# Reading the interface of a minibinder for a phage baseplate hub subunit

An asparagine just past the end of a helix marks the middle of this binding site, with nonpolar side chains on one side and largely polar strands on the other. It belongs to our target, a baseplate hub subunit from an unclassified Caudoviricetes phage.

Target sequence: MALPTIQSSIKISKIGDKRLKIRAFTGNEEKALLLAKMQGDKTSLIQTLVDVLTSCSDYDVSTLTEGELERLFLDIRCISVSDTLEPNLICQKCKAPNPVKIPATSLKNPEKYVVEIDLKAGEDDEKNEIFVRLRTPTIAKVMEANDKEDADMFVIFSSVSSVFDSKGNIYDSFEFEEFKPWFMSLSGVYVQALAFVRNSPKMSYAKEFQCVKCGEDQQFEIRGLHDFLH

Starting minibinder, 83 residues: GKRRVIVIVIYPNGDYDRETYIVPRDAKSVEITVSYGGRVYTVEFELPDPDDDDEVFHVVVYDGKAYILDSRFELLETLPLKR

The predicted pose of the binder on its target:
């Protein structure tokens, strides 16, 4: 007789307003994650997580933000491995790793995983204020940018949801090659855009600890995916 | 109360690091240490008086400078990196 089909238990992962059906890791996902951790390369790990979490959720997880991906990973990890995280908290003074155990239930979701900001680009000749609206980038946009000469500008461009003025005019007829020199000619917005696209909303947890190396008493917030893989 | 300072270091090759510092709500200033270009630097800046809504600040380390931003990513101050 051929080997039988084994049914997977289905659970629900709640991510903001999204409700995703999930299953536990199989040996396929466990092997992929182990190999990615052995490589130590951040880009390979993110790609592996996208592949693994897509398989476990039957959802194109590359359309999620980084924070949403972390929430999904935590939920699948909880039904697969453990509801206890064992991250290494990095000492703010000496940078030494400090291993700890954290219940997954103690992590707090952000109010929203997807947010927008309006950057003040300046004024046109008629004194109309011009704005660039950014929206939290998806993992797909971040990953695509990794292979570009100017990854920072590519992810910023990919995060633009609107360019508009104070009179309600919408400027939507431009490509990356037009956007980049225009945006880089603006005063004071580039660093704001960088901060926004590299700081997507995510789960948080603050922890008091005493550094095992230097003895400094401190509080430290966990850093995300890297802390969840331990 | 506590206040958070989120430090984002942007490297020339497009990589970045993100770390959160937690400081007392009544702190007058904060000093952070960053590694950039193989060297260790210190960034020190003054914090505004606390109010209910300003519990998060951002520090972007980019192109040899530190940019201090508020919770809405508006630029407060630009500082050189100090060794």
């Amino acid at each position: 007789m051929a080997l039988p089909t084994i049914q997977s238990s289905i659970k629900i992962s709640k991510i903001g307003d999204k409700r995703l059906k999930i299953r536990a890791f199989t040996g396929n996902e466990e092997k992929a994650l182990l190999l990615a951790k052995m490589q130590g390369d951040k880009t390979s790990l993110i790609q592996t997580l996208v592949d693994v979490l897509t398989s476990c959720s039957d959802y194109d997880v590359s359309t999620l933000t980084e924070g949403e991906l972390e929430r999904l990973f935590l939920d699948i990890r909880c039904i697969s491995v453990s509801d206890t995280l064992e991250p290494n908290l990095i000492c703010q003074k000496c940078k030494a790793p400090n291993p700890v155990k954290i219940p997954a239930t103690s992590l707090k979701n952000p109010e929203k995983y997807v947010v927008e900001i309006d950057l003040k680009a300046g004024e046109d000749d008629e004194k109309n204020e011009i704005f660039v609206r950014l929206r939290t980038p998806t993992i797909a946009k971040v990953m695509e940018a990794n292979d570009k000469e100017d990854a920072d500008m590519f992810v910023i461009f990919s995060s633009v949801s609107s360019v508009f003025d104070s009179k309600g005019n919408i400027y939507d007829s431009f490509e990356f090659e037009e956007f980049k020199p225009w945006f880089m000619s603006l005063s004071g917005v580039y660093v704001q855009a960088l901060a926004f696209v590299r700081n997507s909303p995510k789960m948080s947890y603050a922890k008091e600890f005493q550094c095992v190396k230097c003895g400094e008493d401190q509080q430290f917030e966990i850093r995300g995916l890297h802390d969840f893989l331990h | 109360g506590k206040r958070r300072v989120i430090v984002i270091v942007i490297y020339p090759n497009g990589d970045y690091d993100r770390e959160t510092y937690i400081v007392p709500r009544d702190a007058k200033s904060v000093e952070i240490t960053v590694s950039y270009g193989g060297r260790v630097y210190t960034v020190e800046f003054e914090l505004p008086d606390p109010d209910d809504d300003d519990e998060v600040f951002h520090v972007v380390v980019y192109d040899g400078k530190a940019y201090i931003l508020d919770s809405r990513f508006e630029l407060l101050e630009t500082l050189p990196l100090k060794r």

Every structure and effect described here comes from a computed prediction, not a measurement. Each mutant is made from, and compared with, the working design, meaning the best design so far.

## I22S

Problem: Binder Ile22, on strand 2, rests against target Ala206, Gln219 and Glu221. Can a small, polar serine take its place?

Solution: Computed binding goes down, and Ile22 stays. The mutant has no reliable pose to inspect, but serine probably offers too little nonpolar surface to cover these target strands.

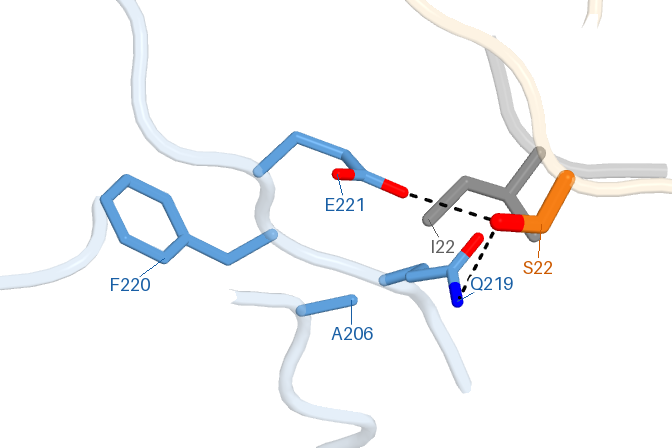
I22S beside target Ala206, Gln219 and Glu221, with the old side chain gray, the new one orange and target residues blue. Only one of the repeated predictions is pictured each time, with dashes for its possible hydrogen bonds; a bond that most other predictions lack is treated as absent in the text.

## E74N

Problem: Glu74, in a binder loop, only grazes target Gln192. What happens when asparagine removes its charge?

Solution: Computed binding holds about level, so the replacement is not kept. Asn74 grazes the same residue. Although some contacts change elsewhere, this position seems too peripheral for its charge to matter.

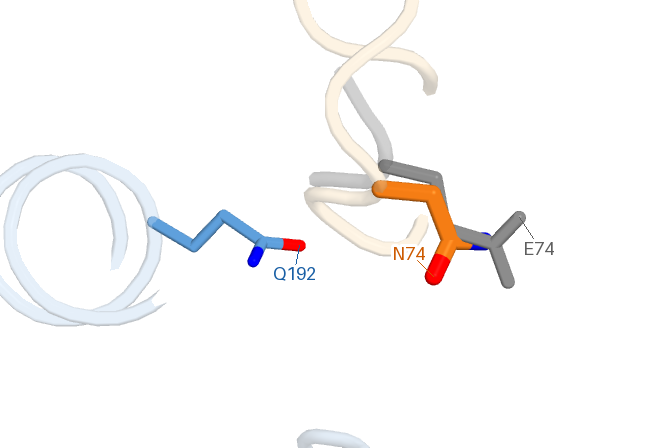
E74N near target Gln192.

## R4K

Problem: On strand 1, binder Arg4 forms a salt bridge with target Glu221. Is lysine an equivalent partner?

Solution: Computed binding goes down, and Arg4 remains. Lys4 makes the same salt bridge, so the contacts do not explain the drop.

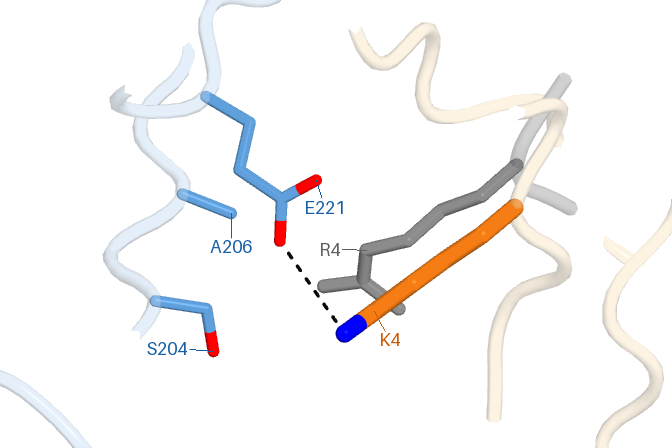
R4K with target Ser204, Ala206 and Glu221.

## I22T

Problem: Threonine branches near the backbone, as isoleucine does. How does it fare in place of binder Ile22, against target Ala206, Gln219 and Glu221?

Solution: Computed binding goes down sharply, and the mutant is discarded. As with serine, no dependable pose emerges. The shared hydroxyl suggests that polarity is unwelcome here, though why threonine fares worse is unclear.

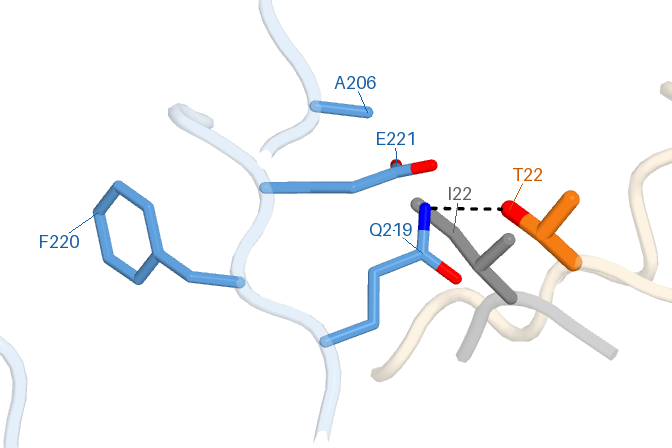
I22T with target Ala206, Gln219, Phe220 and Glu221.

## L69H

Problem: Binder Leu69, on strand 6, leans on Val191 of the target helix. What does histidine do there?

Solution: Computed binding goes far down, so Leu69 stays. The mutant cannot be placed with confidence. A polar ring is probably a poor match for the methyl groups of valine.

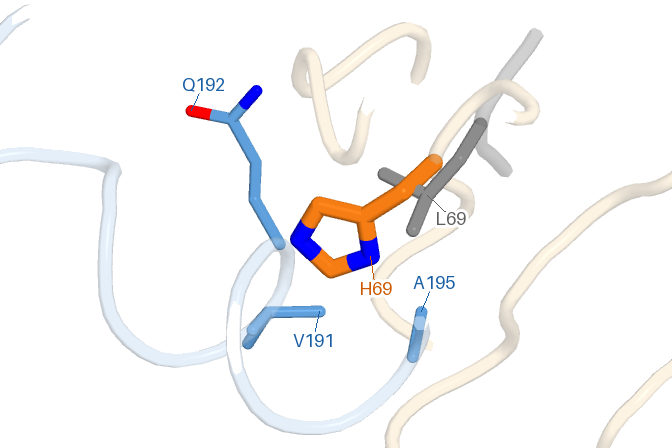
L69H, laid onto the earlier design's pose, near target Val191, Gln192 and Ala195.

## R18H

Problem: Binder loop residue Arg18 hydrogen-bonds to target Asn199 and the backbone of Ser200, and lies against the likewise positive Lys202. What follows from a change to histidine?

Solution: Computed binding goes up, and R18H enters the working design. His18 hydrogen-bonds to the backbone of target Arg198, while binder Tyr16, Thr33 and Tyr62 gain hydrogen bonds to target Glu66, Lys95 and Tyr190, respectively. The shorter, mostly neutral side chain plausibly relieves charge repulsion while still offering a polar partner.

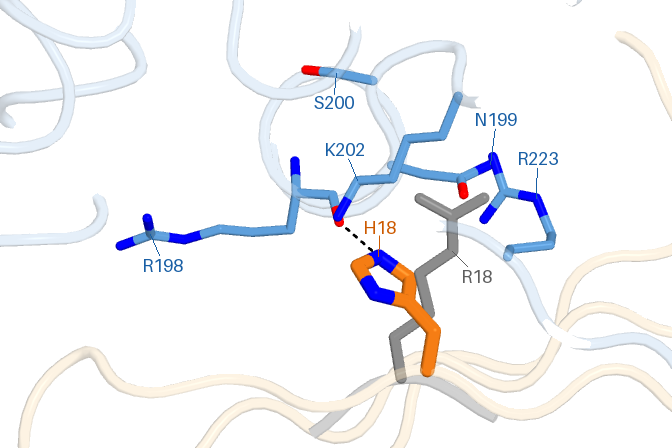
R18H among target Arg198, Asn199, Ser200 and Lys202.

## Y62R

Problem: Binder Tyr62, on strand 5, lies against target Tyr190 and Leu194 and hydrogen-bonds to the former. How does arginine compare?

Solution: Computed binding goes down steeply, and Tyr62 is retained. Arg62 forms a salt bridge with target Asp152 but gives up the tyrosine's contacts. An exposed charge pair apparently cannot repay the loss of that packing.

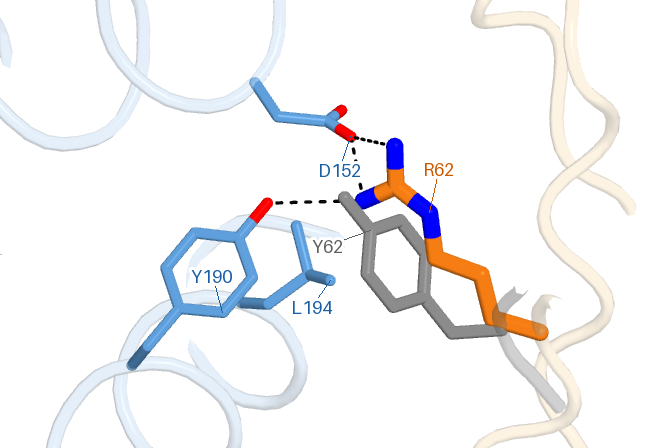
Y62R with target Asp152, Tyr190 and Leu194.

## K28R

Problem: Lys28 sits in a binder loop and makes no consistent contact with the target. Does arginine change anything?

Solution: Computed binding is essentially unchanged, and Lys28 stays. Arg28 finds no lasting partner either, presumably because the loop lies away from the interface.

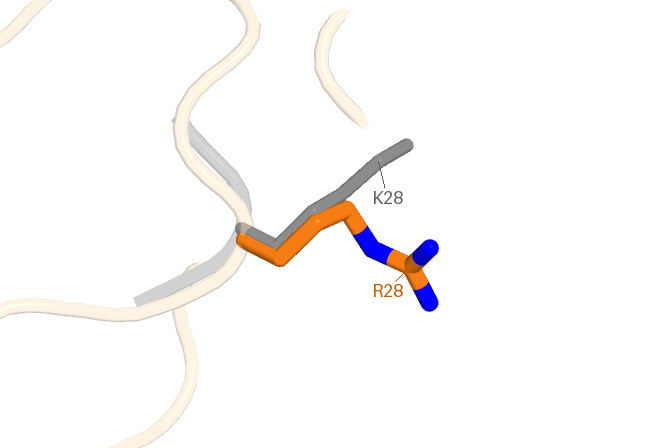
K28R, with no target residue near enough to draw.

## L69F

Problem: Phenylalanine is nonpolar like leucine, but larger. How does it serve in place of binder Leu69, against target Val191?

Solution: Computed binding goes down by a wide margin, leaving leucine in place. Phe69 touches target Val191 and Gln192, but binder Phe73 loses its contact with target Phe196. The ring may crowd the neighboring packing. Taken with histidine, this suggests that shape matters here as well as nonpolar character.

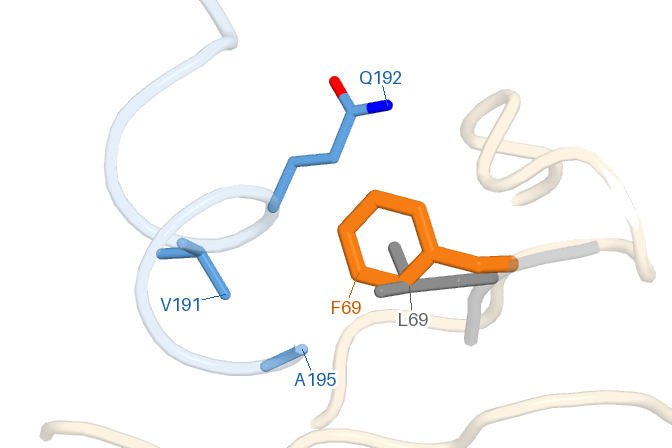
L69F beside target Val191, Gln192 and Ala195.

## F73Y and L75I

Problem: Binder loop residue Phe73 nestles among target Ile117, Gln192, Ala195 and Phe196, with a backbone hydrogen bond to Gln192. Binder Leu75 has no regular target contact. What do tyrosine at 73 and isoleucine at 75 do together?

Solution: Computed binding goes up, and both replacements are carried forward. Tyr73 keeps the backbone bond and most of the packing, and adds a hydrogen bond to target Asn199. Ile75 now meets target Gln192. Either gain could help, and this mutant cannot separate them.

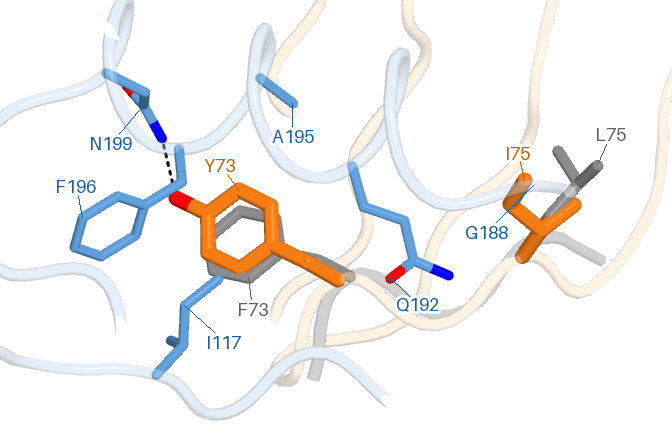
F73Y and L75I with target Ile117, Gln192, Ala195, Phe196 and Asn199.

## Y62R revisited

Problem: In the updated working design, binder Tyr62 still rests on target Tyr190 and Leu194. Does arginine behave differently in this setting?

Solution: Again computed binding goes down, though less steeply, and tyrosine stays. Arg62 pairs with target Asp152 and this time keeps contact with Leu194, which may soften the loss. Both arginine mutants lose target Tyr190, pointing to the value of contact between the aromatic rings.

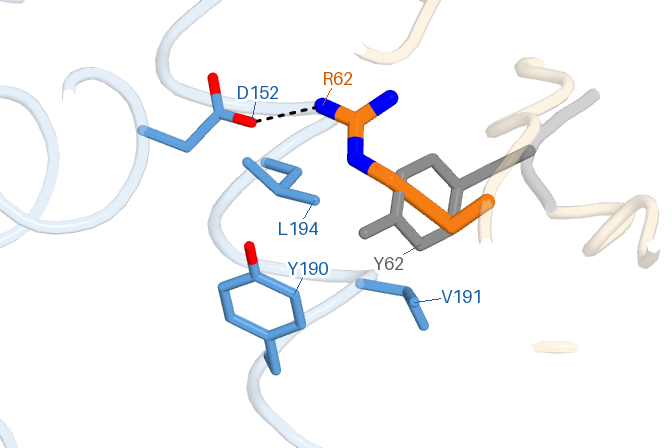
Y62R with target Asp152, Tyr190, Val191 and Leu194.

## Y16I

Problem: Binder loop residue Tyr16 lies along target Arg198. What is the effect of trading its ring for isoleucine?

Solution: Computed binding goes down, so Tyr16 is kept. Ile16 touches target Leu194 as well as Arg198, but the pose shifts. Binder His18 loses its bond to the target backbone, and binder Glu19 its salt bridge with target Lys95. These losses may outweigh the added packing.

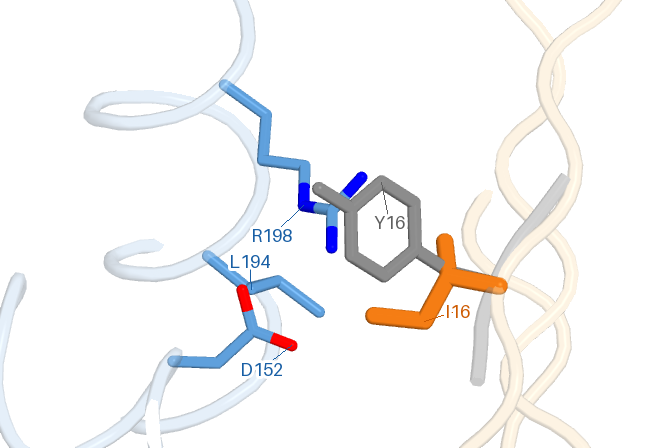
Y16I, with the old binder laid onto the new pose, near target Asp152, Leu194 and Arg198.

## Y73N

Problem: Binder Tyr73 fits against target Ile117, Ala195 and Phe196 and hydrogen-bonds to Asn199. Can asparagine, also a hydrogen bond donor, fill the role?

Solution: Computed binding goes down heavily, and the replacement is dropped. Asn73 touches target Gln192 and retains the backbone bond to it, but loses the ring's contacts. It is probably too short and polar for this nonpolar patch.

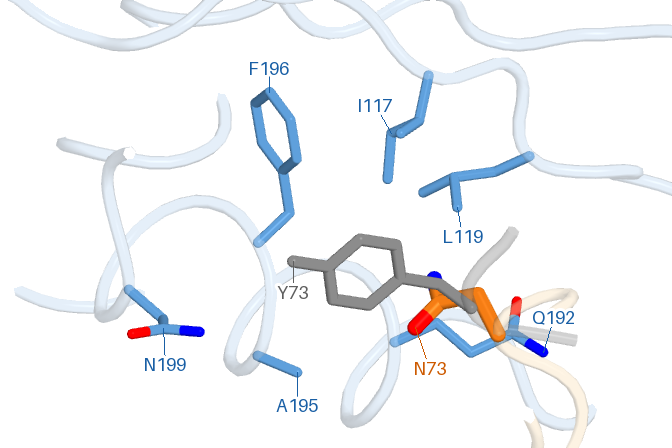
Y73N with target Ile117, Gln192, Ala195, Phe196 and Asn199.

## K2D and I22V

Problem: Binder Lys2, in a loop, brushes target Gln219, while binder Ile22 sits on target Gln219 and Glu221. What happens with aspartate at 2 and valine at 22?

Solution: Computed binding stays about the same, and neither replacement is adopted. Asp2 still brushes target Gln219, and Val22 rests on it without reaching Glu221. Unless the two effects cancel, position 22 seems to tolerate a smaller side chain if it is nonpolar, unlike the similarly shaped threonine.

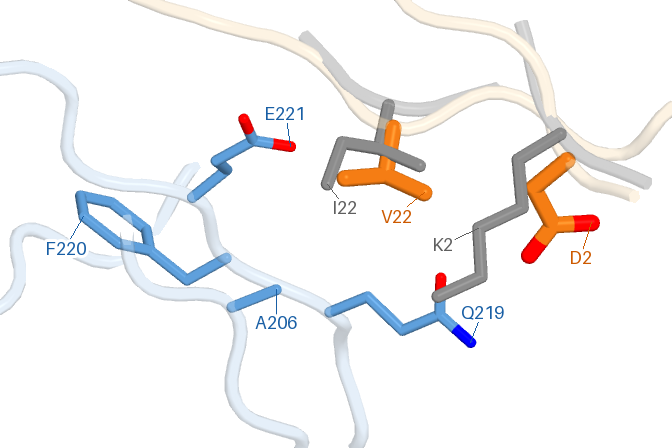
I22V and K2D with target Ala206, Gln219, Phe220 and Glu221.

## I6L

Problem: Binder Ile6, on strand 1, now only skims target Asn199 and Arg223. Does its isomer leucine make a difference?

Solution: Computed binding goes a long way down, and Ile6 stays. Leu6 presses against target Arg223, while binder Tyr73 loses its hydrogen bond to target Asn199. Moving the branch point may disturb the fit nearby, although the contacts hardly explain so large a drop.

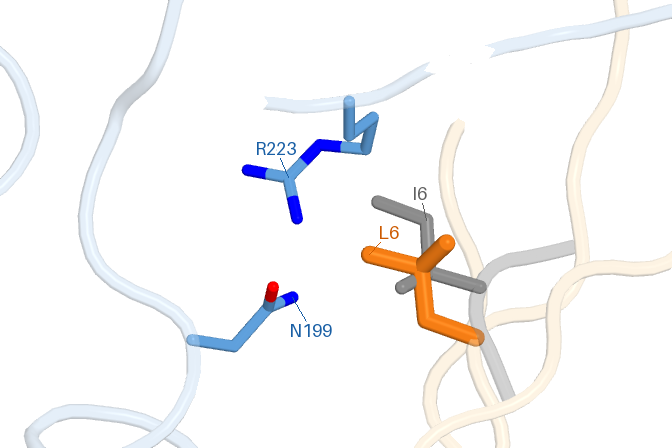
I6L near target Asn199 and Arg223.

## V60P and Y73E

Problem: Binder Val60, on strand 5, contacts target Val191 and Ala195, and binder Tyr73 covers target Ile117, Ala195 and Phe196. How do proline at 60 and glutamate at 73 fare?

Solution: Computed binding goes down drastically, and both are rejected. No trustworthy pose results. Proline may disrupt the strand's backbone hydrogen bonds, and glutamate would bring charge to a nonpolar patch, but neither can be singled out.

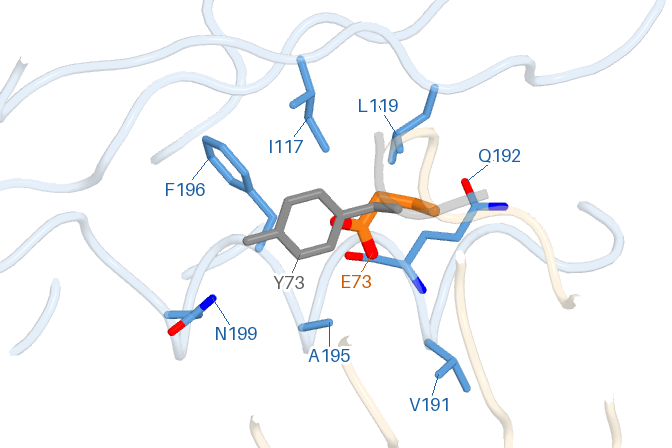
Y73E, with the mutant laid onto the earlier design's pose, near target Ile117, Val191, Ala195 and Phe196.

## G14Q

Problem: Gly14, in a binder loop, makes only glancing contact with target Asp152 and Arg198. What comes of giving it a glutamine side chain?

Solution: Computed binding goes up, and G14Q joins the working design. Gln14 itself merely grazes target Arg198, but the pose shifts. Binder Arg4, Ile6 and Ile10 gain packing against target Gln219, Glu221 and Ala195, respectively, while binder His18, Glu19 and Thr20 lose polar contacts. The benefit is probably indirect: replacing flexible glycine may reshape the loop and reseat the binder.

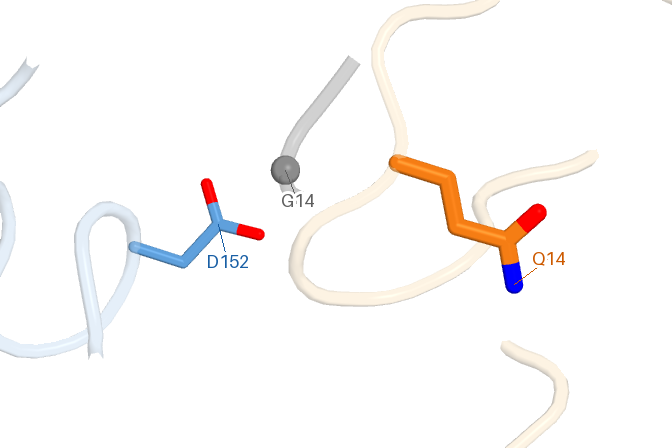
G14Q near target Asp152.

## What this target wants from a binder

The best design overall carries G14Q, R18H, F73Y and L75I. Its computed binding is far above that of the start, and its interface is predicted with confidence.

Final sequence: GKRRVIVIVIYPNQDYDHETYIVPRDAKSVEITVSYGGRVYTVEFELPDPDDDDEVFHVVVYDGKAYILDSRYEILETLPLKR

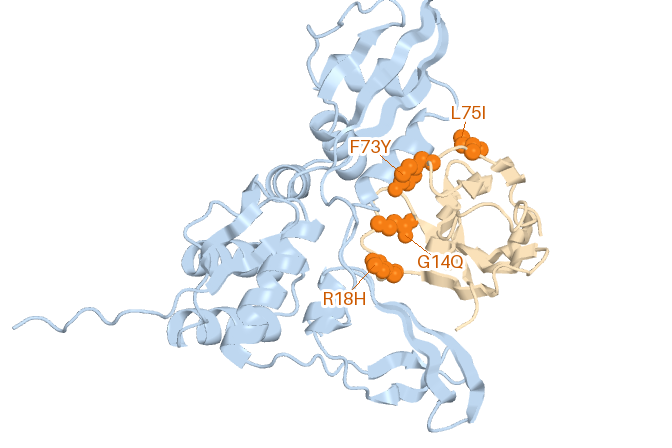
The final complex, with the target pale blue, the binder pale orange and side chains that differ from the start as orange spheres.

The predictions favor a closely fitted, largely nonpolar cover for the target helix from Tyr190 to Phe196. On the binder, that means an aromatic ring at 73, tyrosine at 62 and leucine at 69, supported by Val60 and Tyr67. Tyr73, which also reaches target Asn199, is favored together with Ile75.

Around this core, they favor a branched nonpolar side chain at binder position 22, isoleucine over leucine at 6, arginine over lysine at 4, tyrosine over isoleucine at 16, histidine over arginine at 18 and glutamine over glycine at 14. In the final pose, binder Ile10 lies on the target helix, binder His58 hydrogen-bonds to target Asn199, and binder Asn13 bonds to target Asp150 through Asp152, though no mutant tests these positions.

The predictions disfavor small polar side chains at binder positions 22 and 73, rings at 69, and trading aromatic packing at 62 for a salt bridge.